Mutating a nanobody against a polymerase nucleotidyl transferase domain

The surface this nanobody covers combines the side of a helix, a loop bearing an exposed tryptophan and an aspartate, and a nearby proline-glycine turn. It belongs to a polymerase nucleotidyl transferase domain-containing protein from the TACK group. Every structure and binding outcome here comes from computation, not measurement.

Target: MEDAEIIRRRLRAREEAIRRVRSFAESLRGRYAVVLVGSYARGDFNVWSDVDVVVVGDFAGNPLERLKGIDAPPGFEIIPLTPAELVERALKRDPLALEVLSTGVVVRDDFGLVERLKALGFRR

Starting nanobody: EVQLVESGGGLVQPGGSLRLSCAASGRTDGIYKVGWYRQAPGKGRELVAGINLIVGFTGYADSVKGRFTISRDNAKNTLYLQMNSLRPEDTAVYYCAFRASVFDNGIRYTVTYWGQGTLVTVSS

The two are predicted to dock like this:
């Protein structure tokens, strides 16, 4: 049935997004956590959706300066946070942090922070 | 930089077919999404069909699903839209669009390149 094929193609596309985020995460030198968020993580993406990725690292400077050190693949939207910023957003129930802790797909977590925050019940 | 030239538009009777072409030239590295949009008089531009080259996903607007087929020929840097079973409501200017990841001033960002458009009129 056409519906079954559409579902399989969507699952394959989501799996490919995860694979590419994992490959990107493995390429990062240093200490990072990397979480796929947004429509690919939720599964409600369309053909024009970008791959949204939260990168947690020991960054200095503002978000634009942080991006200069990250060579992301085409089609990635990088959201660079420090560990403190992720914690602060989680405490404030910020939508982005809640996505990281709920539907987010964690592909790397050198801090153990994302898993600890999930275990403490900040998911919603 | 990418230049896009559409062709293949014209006047066709309801139920007819047309094949649109979009020839791309210039620097095509970094292209990660390609697609066709259309704009009917007095309406906004809408996505008709697209290919996400990162995750290998092809999507269609519900209004054209089953009637239109997007395809590309990498050897010729050409994107196609096969339009079958055309209806008067398909009348619009059709644009091809290529989205690229561009590195500038130490920051990677996205740019969308548009063609000039080709008019499709479906009328008795």
């Amino acid at each position: 049935m056409e519906d079954a094929e559409i579902i399989r193609r969507r699952l394959r596309a989501r799996e490919e997004a995860i694979r590419r985020v994992r490959s990107f995460a493995e390429s990062l030198r240093g200490r990072y956590a990397v979480v796929l968020v947004g429509s690919y993580a939720r599964g409600d993406f369309n053909v024009w959706s970008d791959v949204d990725v939260v990168v947690v690292g020991d960054f200095a400077g503002n978000p634009l300066e942080r991006l200069k050190g990250i060579d992301a693949p085409p089609g990635f939207e990088i959201i660079p946070l420090t560990p403190a910023e992720l914690v602060e957003r989680a405490l404030k129930r910020d939508p982005l942090a809640l996505e990281v802790l709920s539907t987010g797909v964690v592909v790397r977590d050198d801090f153990g922070l994302v898993e600890r925050l999930k275990a403490l019940g900040f998911r919603r | 930089e990418v230049q896009l030239v559409e062709s293949g538009g014209g006047l066709v009777q309801p139920g007819g077919s047309l094949r649109l072409s979009c020839a791309a030239s210039g620097r095509t590295d970094g292209i990660y999404k390609v697609g066709w949009y259309r704009q009917a008089p007095g309406k906004g531009r809408e996505l008709v069909a697209g290919i996400n080259l990162i995750v290998g996903f092809t999507g269609y607007a519900d209004s054209v699903k089953g009637r239109f087929t997007i395809s590309r020929d990498n050897a010729k840097n050409t994107l196609y839209l096969q339009m079958n079973s055309l209806r008067p409501e398909d009348t619009a200017v059709y644009y091809c669009a290529f989205r690229a990841s561009v590195f500038d001033n130490g920051i990677r960002y996205t740019v969308t390149y548009w063609g000039q458009g080709t008019l499709v009129t479906v009328s008795s």

Numbering is sequential along each chain rather than by an antibody scheme. Mutations are always in the binder, and each mutant is made from and compared with the parent, the best design so far.

Q: Does Val55Thr weaken or strengthen the predicted association with the target?

A: It weakens it. In CDR2, Val55 packs against the target's helix at Ala13, Glu16 and Ala17, and against Tyr40. Threonine swaps a methyl for a hydroxyl, but the mutant has no reliable pose to show why that hurts here. The parent stays.

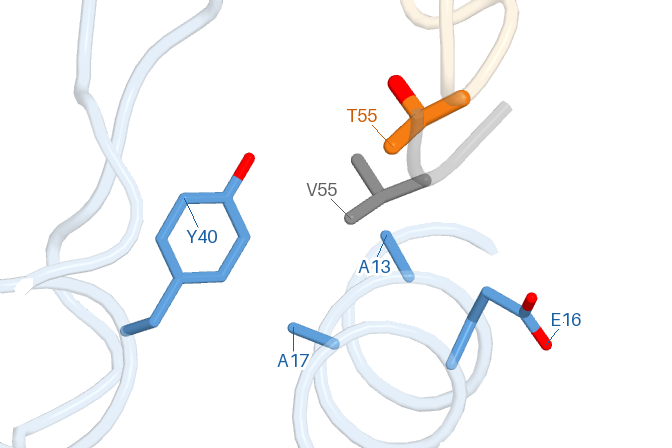
Val55Thr near target Ala13, Glu16, Ala17 and Tyr40, with the old side chain gray, the new one orange and target residues blue. Dashes in these pictures mark polar contacts in a single prediction; some don't hold up in repeat predictions, and the text doesn't count them.

Q: Is predicted binding gained or reduced with Gly35Asn/Phe57Met/Arg108Phe?

A: Greatly reduced. In the parent, Gly35 grazes target Trp48, Phe57 lies against target Arg10, Ala13 and Phe45 through Val47, and Arg108 forms a salt bridge with target Asp71. The mutant cannot be placed confidently, so blame cannot be assigned. It is dropped.

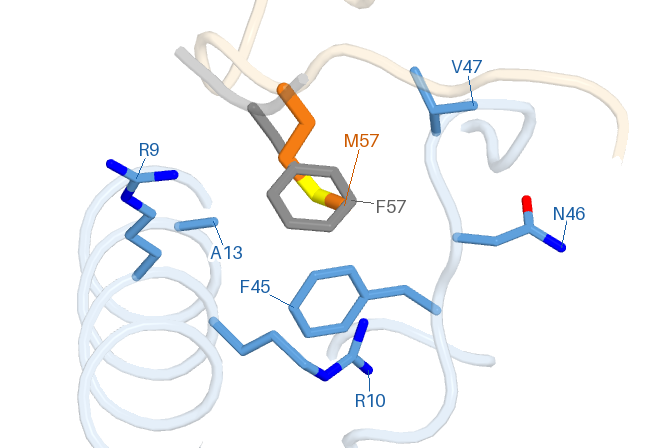
Phe57Met near target Arg10, Ala13, Phe45, Asn46 and Val47.

Q: Does Gly50Tyr/Ser101Arg give the target a stronger predicted partner?

A: No, a much weaker one. Gly50 skims target Val47, and Ser101 in CDR3 rests on target Pro74. Either larger replacement might crowd the interface, though no dependable pose emerges. Neither is kept.

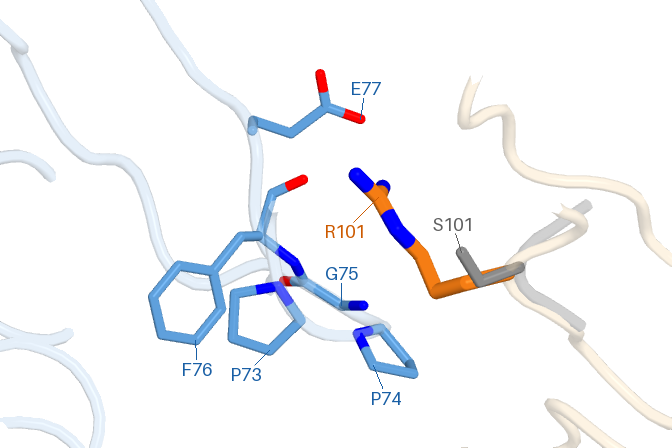
Ser101Arg, laid onto the parent's pose, near target Pro73 through Glu77.

Q: Does predicted binding survive Leu53Thr intact?

A: Yes, and it improves. Leu53 makes no steady contact, while threonine brushes target Arg20 and neighboring Asn52 gains packing on target Val47. The benefit may come indirectly, through how CDR2 settles. This becomes the parent.

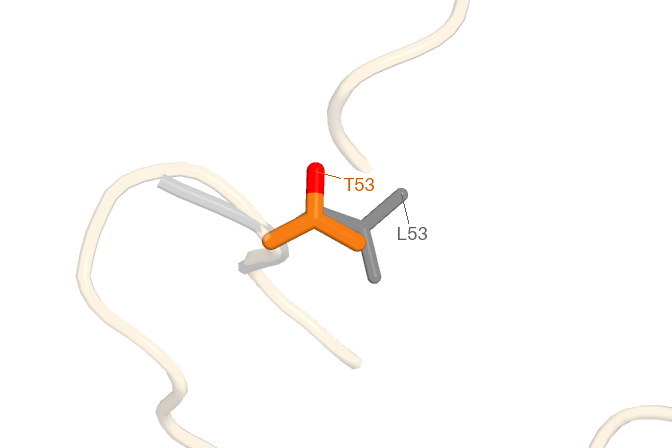
Leu53Thr, with no target residue close enough to draw.

Q: Does Ile54Val/Tyr109Val weaken or strengthen the modelled association?

A: It strengthens it. Valine at 54 keeps the backbone hydrogen bond to target Arg20 but gives up packing on Pro74, and position 109 has no steady contact either way. Asn52 gains a hydrogen bond to the target's Ser49 backbone, and Ile107 reaches target Leu64. Both mutations carry forward, with credit undivided.

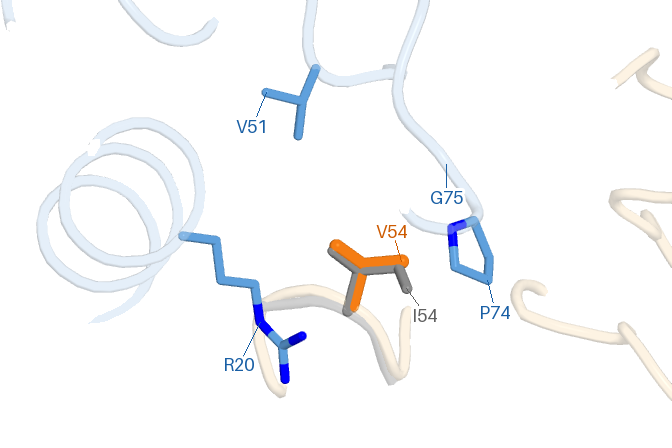
Ile54Val near target Arg20, Val51, Pro74 and Gly75.

Q: Is computed binding gained or reduced with Asn105Gly/Arg108His?

A: Neither; it is about the same. CDR3 position 105 only grazes target Lys68, before and after. Histidine at 108 trades arginine's hydrogen bond with the target's Ala72 backbone for one with Asp71, perhaps an even exchange. The parent stays.

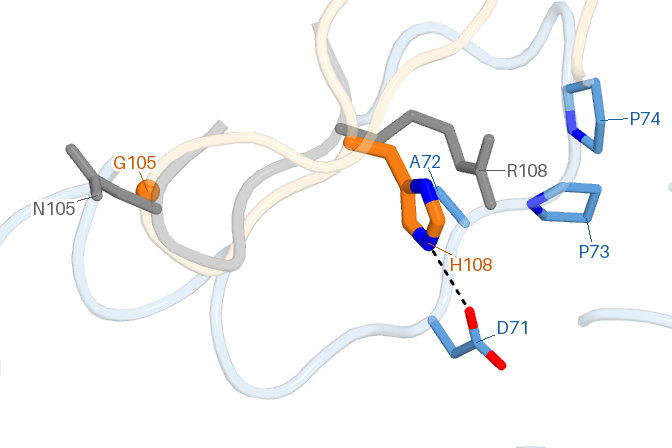
Arg108His and Asn105Gly, with target Asp71 through Pro74.

Q: Is Tyr32Asn/Asn105Gly expected to make a stronger partner?

A: No, a weaker one. In CDR1, Asn32 still touches target Pro74 and Gly75 but lacks tyrosine's hydrogen bond to Asp50, and Gly105 remains marginal. Lys33 also loses its bond to the target's Trp48 backbone. These losses may outweigh gains elsewhere, and the pair is dropped.

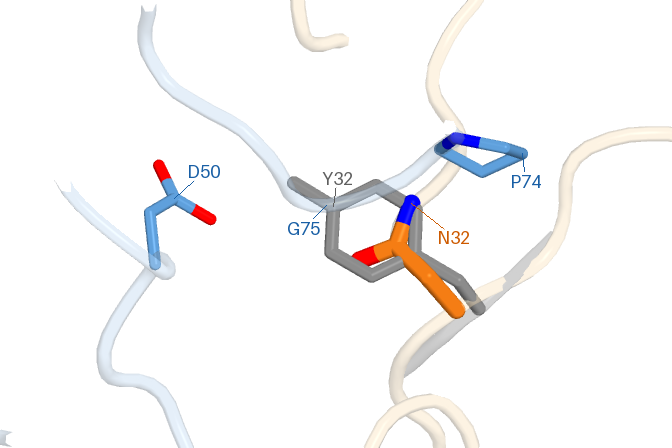
Tyr32Asn near target Asp50, Pro74 and Gly75.

Q: Does modelled binding survive Lys33Ala/Phe103Tyr/Arg108His intact?

A: Yes, and it improves. Alanine still packs on target Trp48 but surrenders lysine's hydrogen bond to that residue's backbone and its salt bridge with Asp50. Tyr103 and His108 make little contact. Arg99 takes over the Trp48 bond and Ser101 bonds to the target's Gly75 backbone, which may compensate. No mutation is isolated, and all three are kept.

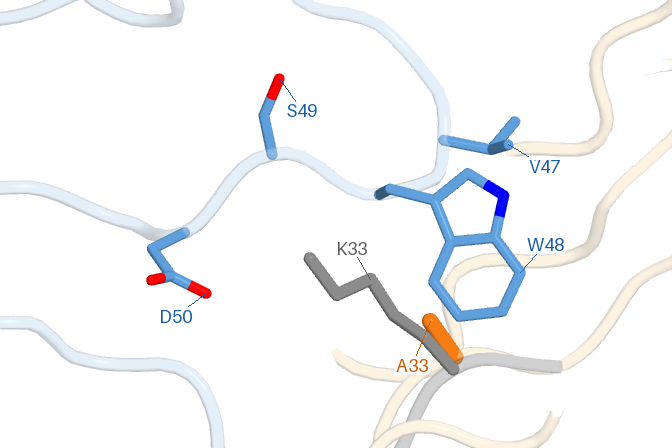
Lys33Ala near target Val47 through Asp50.

Q: Does Asn52Leu weaken or strengthen the predicted association?

A: It weakens it sharply, leaving no trustworthy pose. Asn52 packs on target Val47 and hydrogen-bonds to its backbone. Leucine is similar in size but has no polar side-chain group, so the amide probably matters. The parent stays.

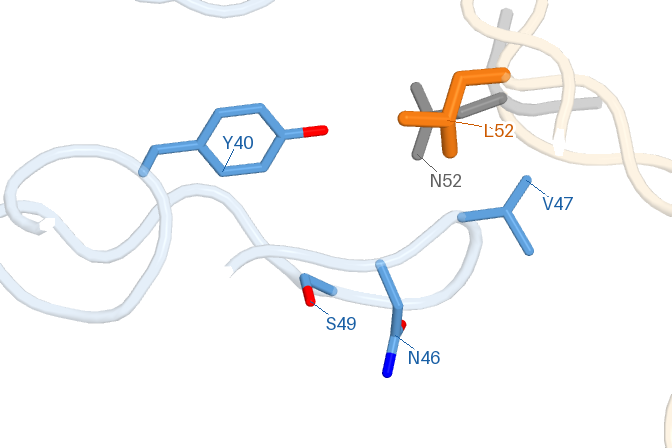
Asn52Leu near target Tyr40, Asn46, Val47 and Ser49.

Q: Is predicted binding gained or reduced with Asn52Met/Ala97Ile?

A: Greatly reduced. Methionine keeps the packing on target Val47 but loses the hydrogen bond, while Ile97 touches target Trp48 as alanine does. This again suggests that 52 needs its amide, although Ile97 could contribute. Both are discarded.

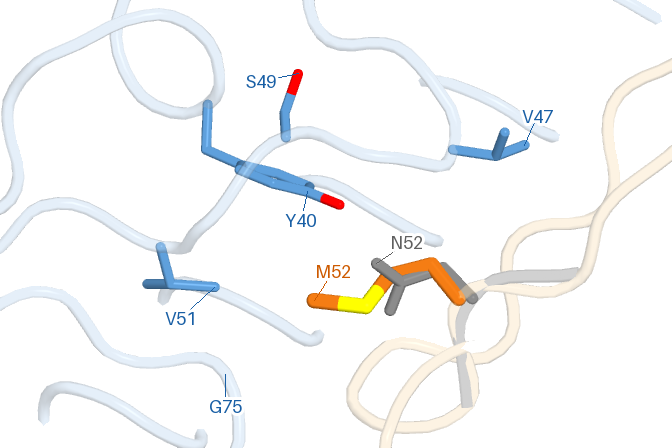
Asn52Met near target Tyr40, Val47 and Ser49.

Q: Does Val55Trp/His108Met give the target a stronger predicted partner?

A: No, a far weaker one. Tryptophan extends along the target helix to Arg20 and hydrogen-bonds to Tyr40, while Met108 packs on target Ala72, Pro73 and Phe76. However, Val54 loses its backbone bond to target Arg20, suggesting that the bulky ring displaces CDR2. The parent stays.

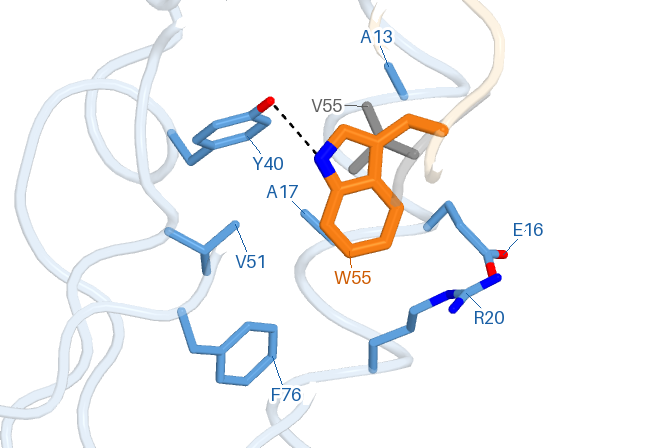
Val55Trp near target Ala13, Glu16, Ala17, Arg20 and Tyr40.

Q: Does computed binding survive Tyr103Thr intact?

A: Yes, essentially unchanged. Neither residue contacts the target steadily in this setting, and Ile107 regains packing on target Lys68 to no evident benefit. Tyr103 stays.

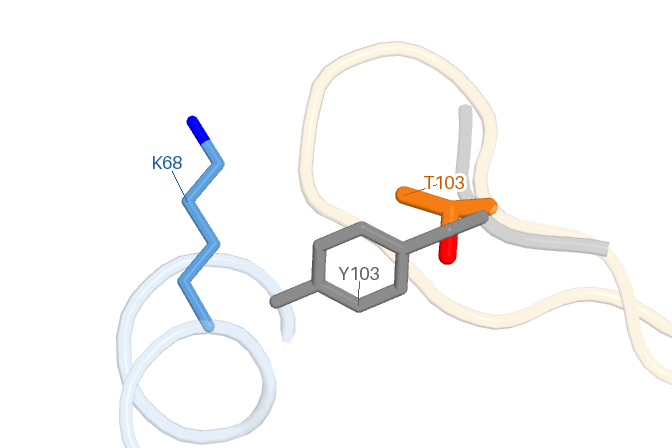
Tyr103Thr with target Lys68.

Q: Does Val55Arg/His108Tyr weaken or strengthen the modelled association?

A: It weakens it greatly, and the pose becomes uncertain. A long, charged arginine may fit poorly where valine meets the target's helical alanines. His108 only grazes target Asp71 and Ala72, but its replacement could share the blame. Neither is kept.

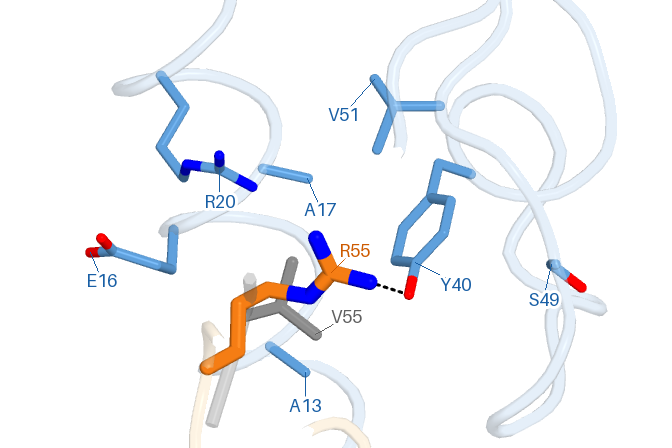
Val55Arg near target Ala13, Glu16, Ala17, Arg20 and Tyr40.

Q: Is predicted binding gained or reduced with Val55Thr/Thr110Val?

A: Gained. Threonine keeps valine's packing on target Ala13, Ala17 and Tyr40 and adds a hydrogen bond to Tyr40. Position 110 still just brushes target Asp50, but Tyr103 now packs on target Leu67 and Ala72 and bonds to the Ile78 backbone. Since Val55Thr alone hurts the starting design, its effect may depend on Val110 or the intervening mutations. Both carry forward.

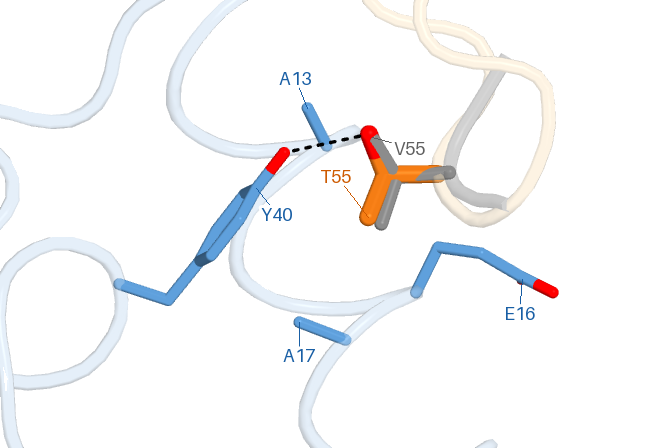
Val55Thr near target Ala13, Glu16, Ala17 and Tyr40.

Q: Is Tyr32Asn alone expected to make a stronger partner?

A: Yes, a stronger one. Asparagine gives up packing on target Asp50 and Pro74, yet this time keeps the hydrogen bond to Asp50. Arg99 gains a salt bridge, and Ser101 a hydrogen bond, with that same aspartate. This network may explain the contrast with the earlier Asn32 mutant, which also differs in having Lys33 and Gly105. Asn32 is kept.

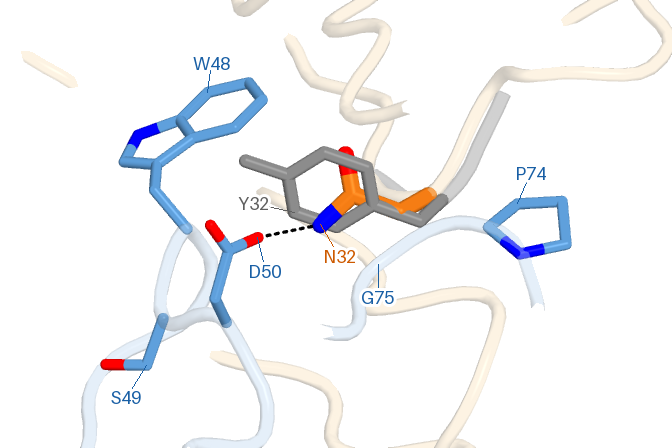
Tyr32Asn near target Trp48, Asp50, Pro74 and Gly75.

Q: Does modelled binding survive Ile107Met intact?

A: Yes, with little change. Methionine packs on target Leu64, which isoleucine only skims, but the added contact brings no clear advantage. The parent stays.

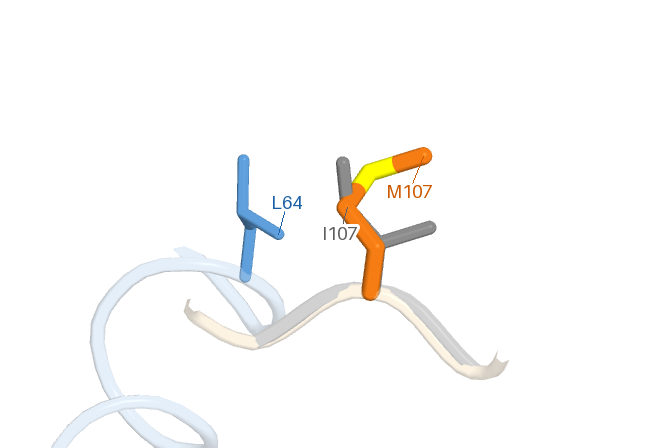
Ile107Met near target Leu64.

The best design is the parent carrying Tyr32Asn/Lys33Ala/Leu53Thr/Ile54Val/Val55Thr/Phe103Tyr/Arg108His/Tyr109Val/Thr110Val. It is predicted to bind far better than the start, with a confidently modelled interface.

Final nanobody: EVQLVESGGGLVQPGGSLRLSCAASGRTDGINAVGWYRQAPGKGRELVAGINTVTGFTGYADSVKGRFTISRDNAKNTLYLQMNSLRPEDTAVYYCAFRASVYDNGIHVVVTYWGQGTLVTVSS

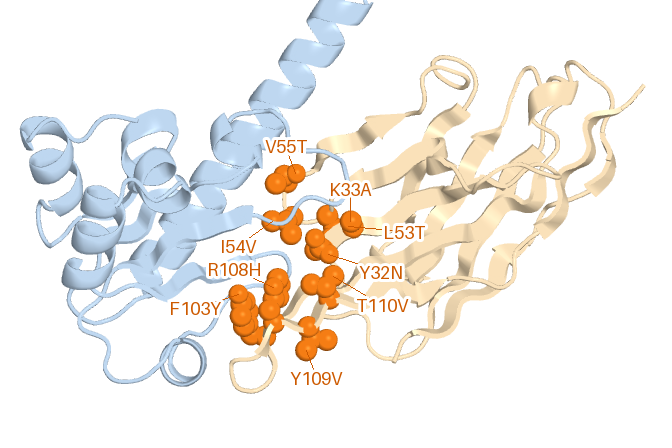
The whole final complex, with the target pale blue, the binder pale orange and side chains that differ from the start as orange spheres.

The predictions favor a binder that surrounds the target's Trp48 with Ala33, Tyr37, Leu47 and Arg99, and meets its Asp50 with hydrogen-bond donors at 32 and 101 and a positive charge at 99. In CDR2 they favor asparagine at 52 to bond with the target's loop backbone, a backbone at 54 within reach of target Arg20, and a compact, branched residue at 55 against the helix. Aromatic side chains, Phe57 and Tyr103, cover the target's Phe45 to Val47 stretch and its patch around Leu67 and Ile78, though neither is shown to be essential.

The predictions argue against hydrophobic replacements at 52 and, less certainly, against bulk at 55 or enlarging 50 and 101 together. They favor Asn32 and Thr55 only in the later, mutated setting, and give no reason to add contacts for their own sake.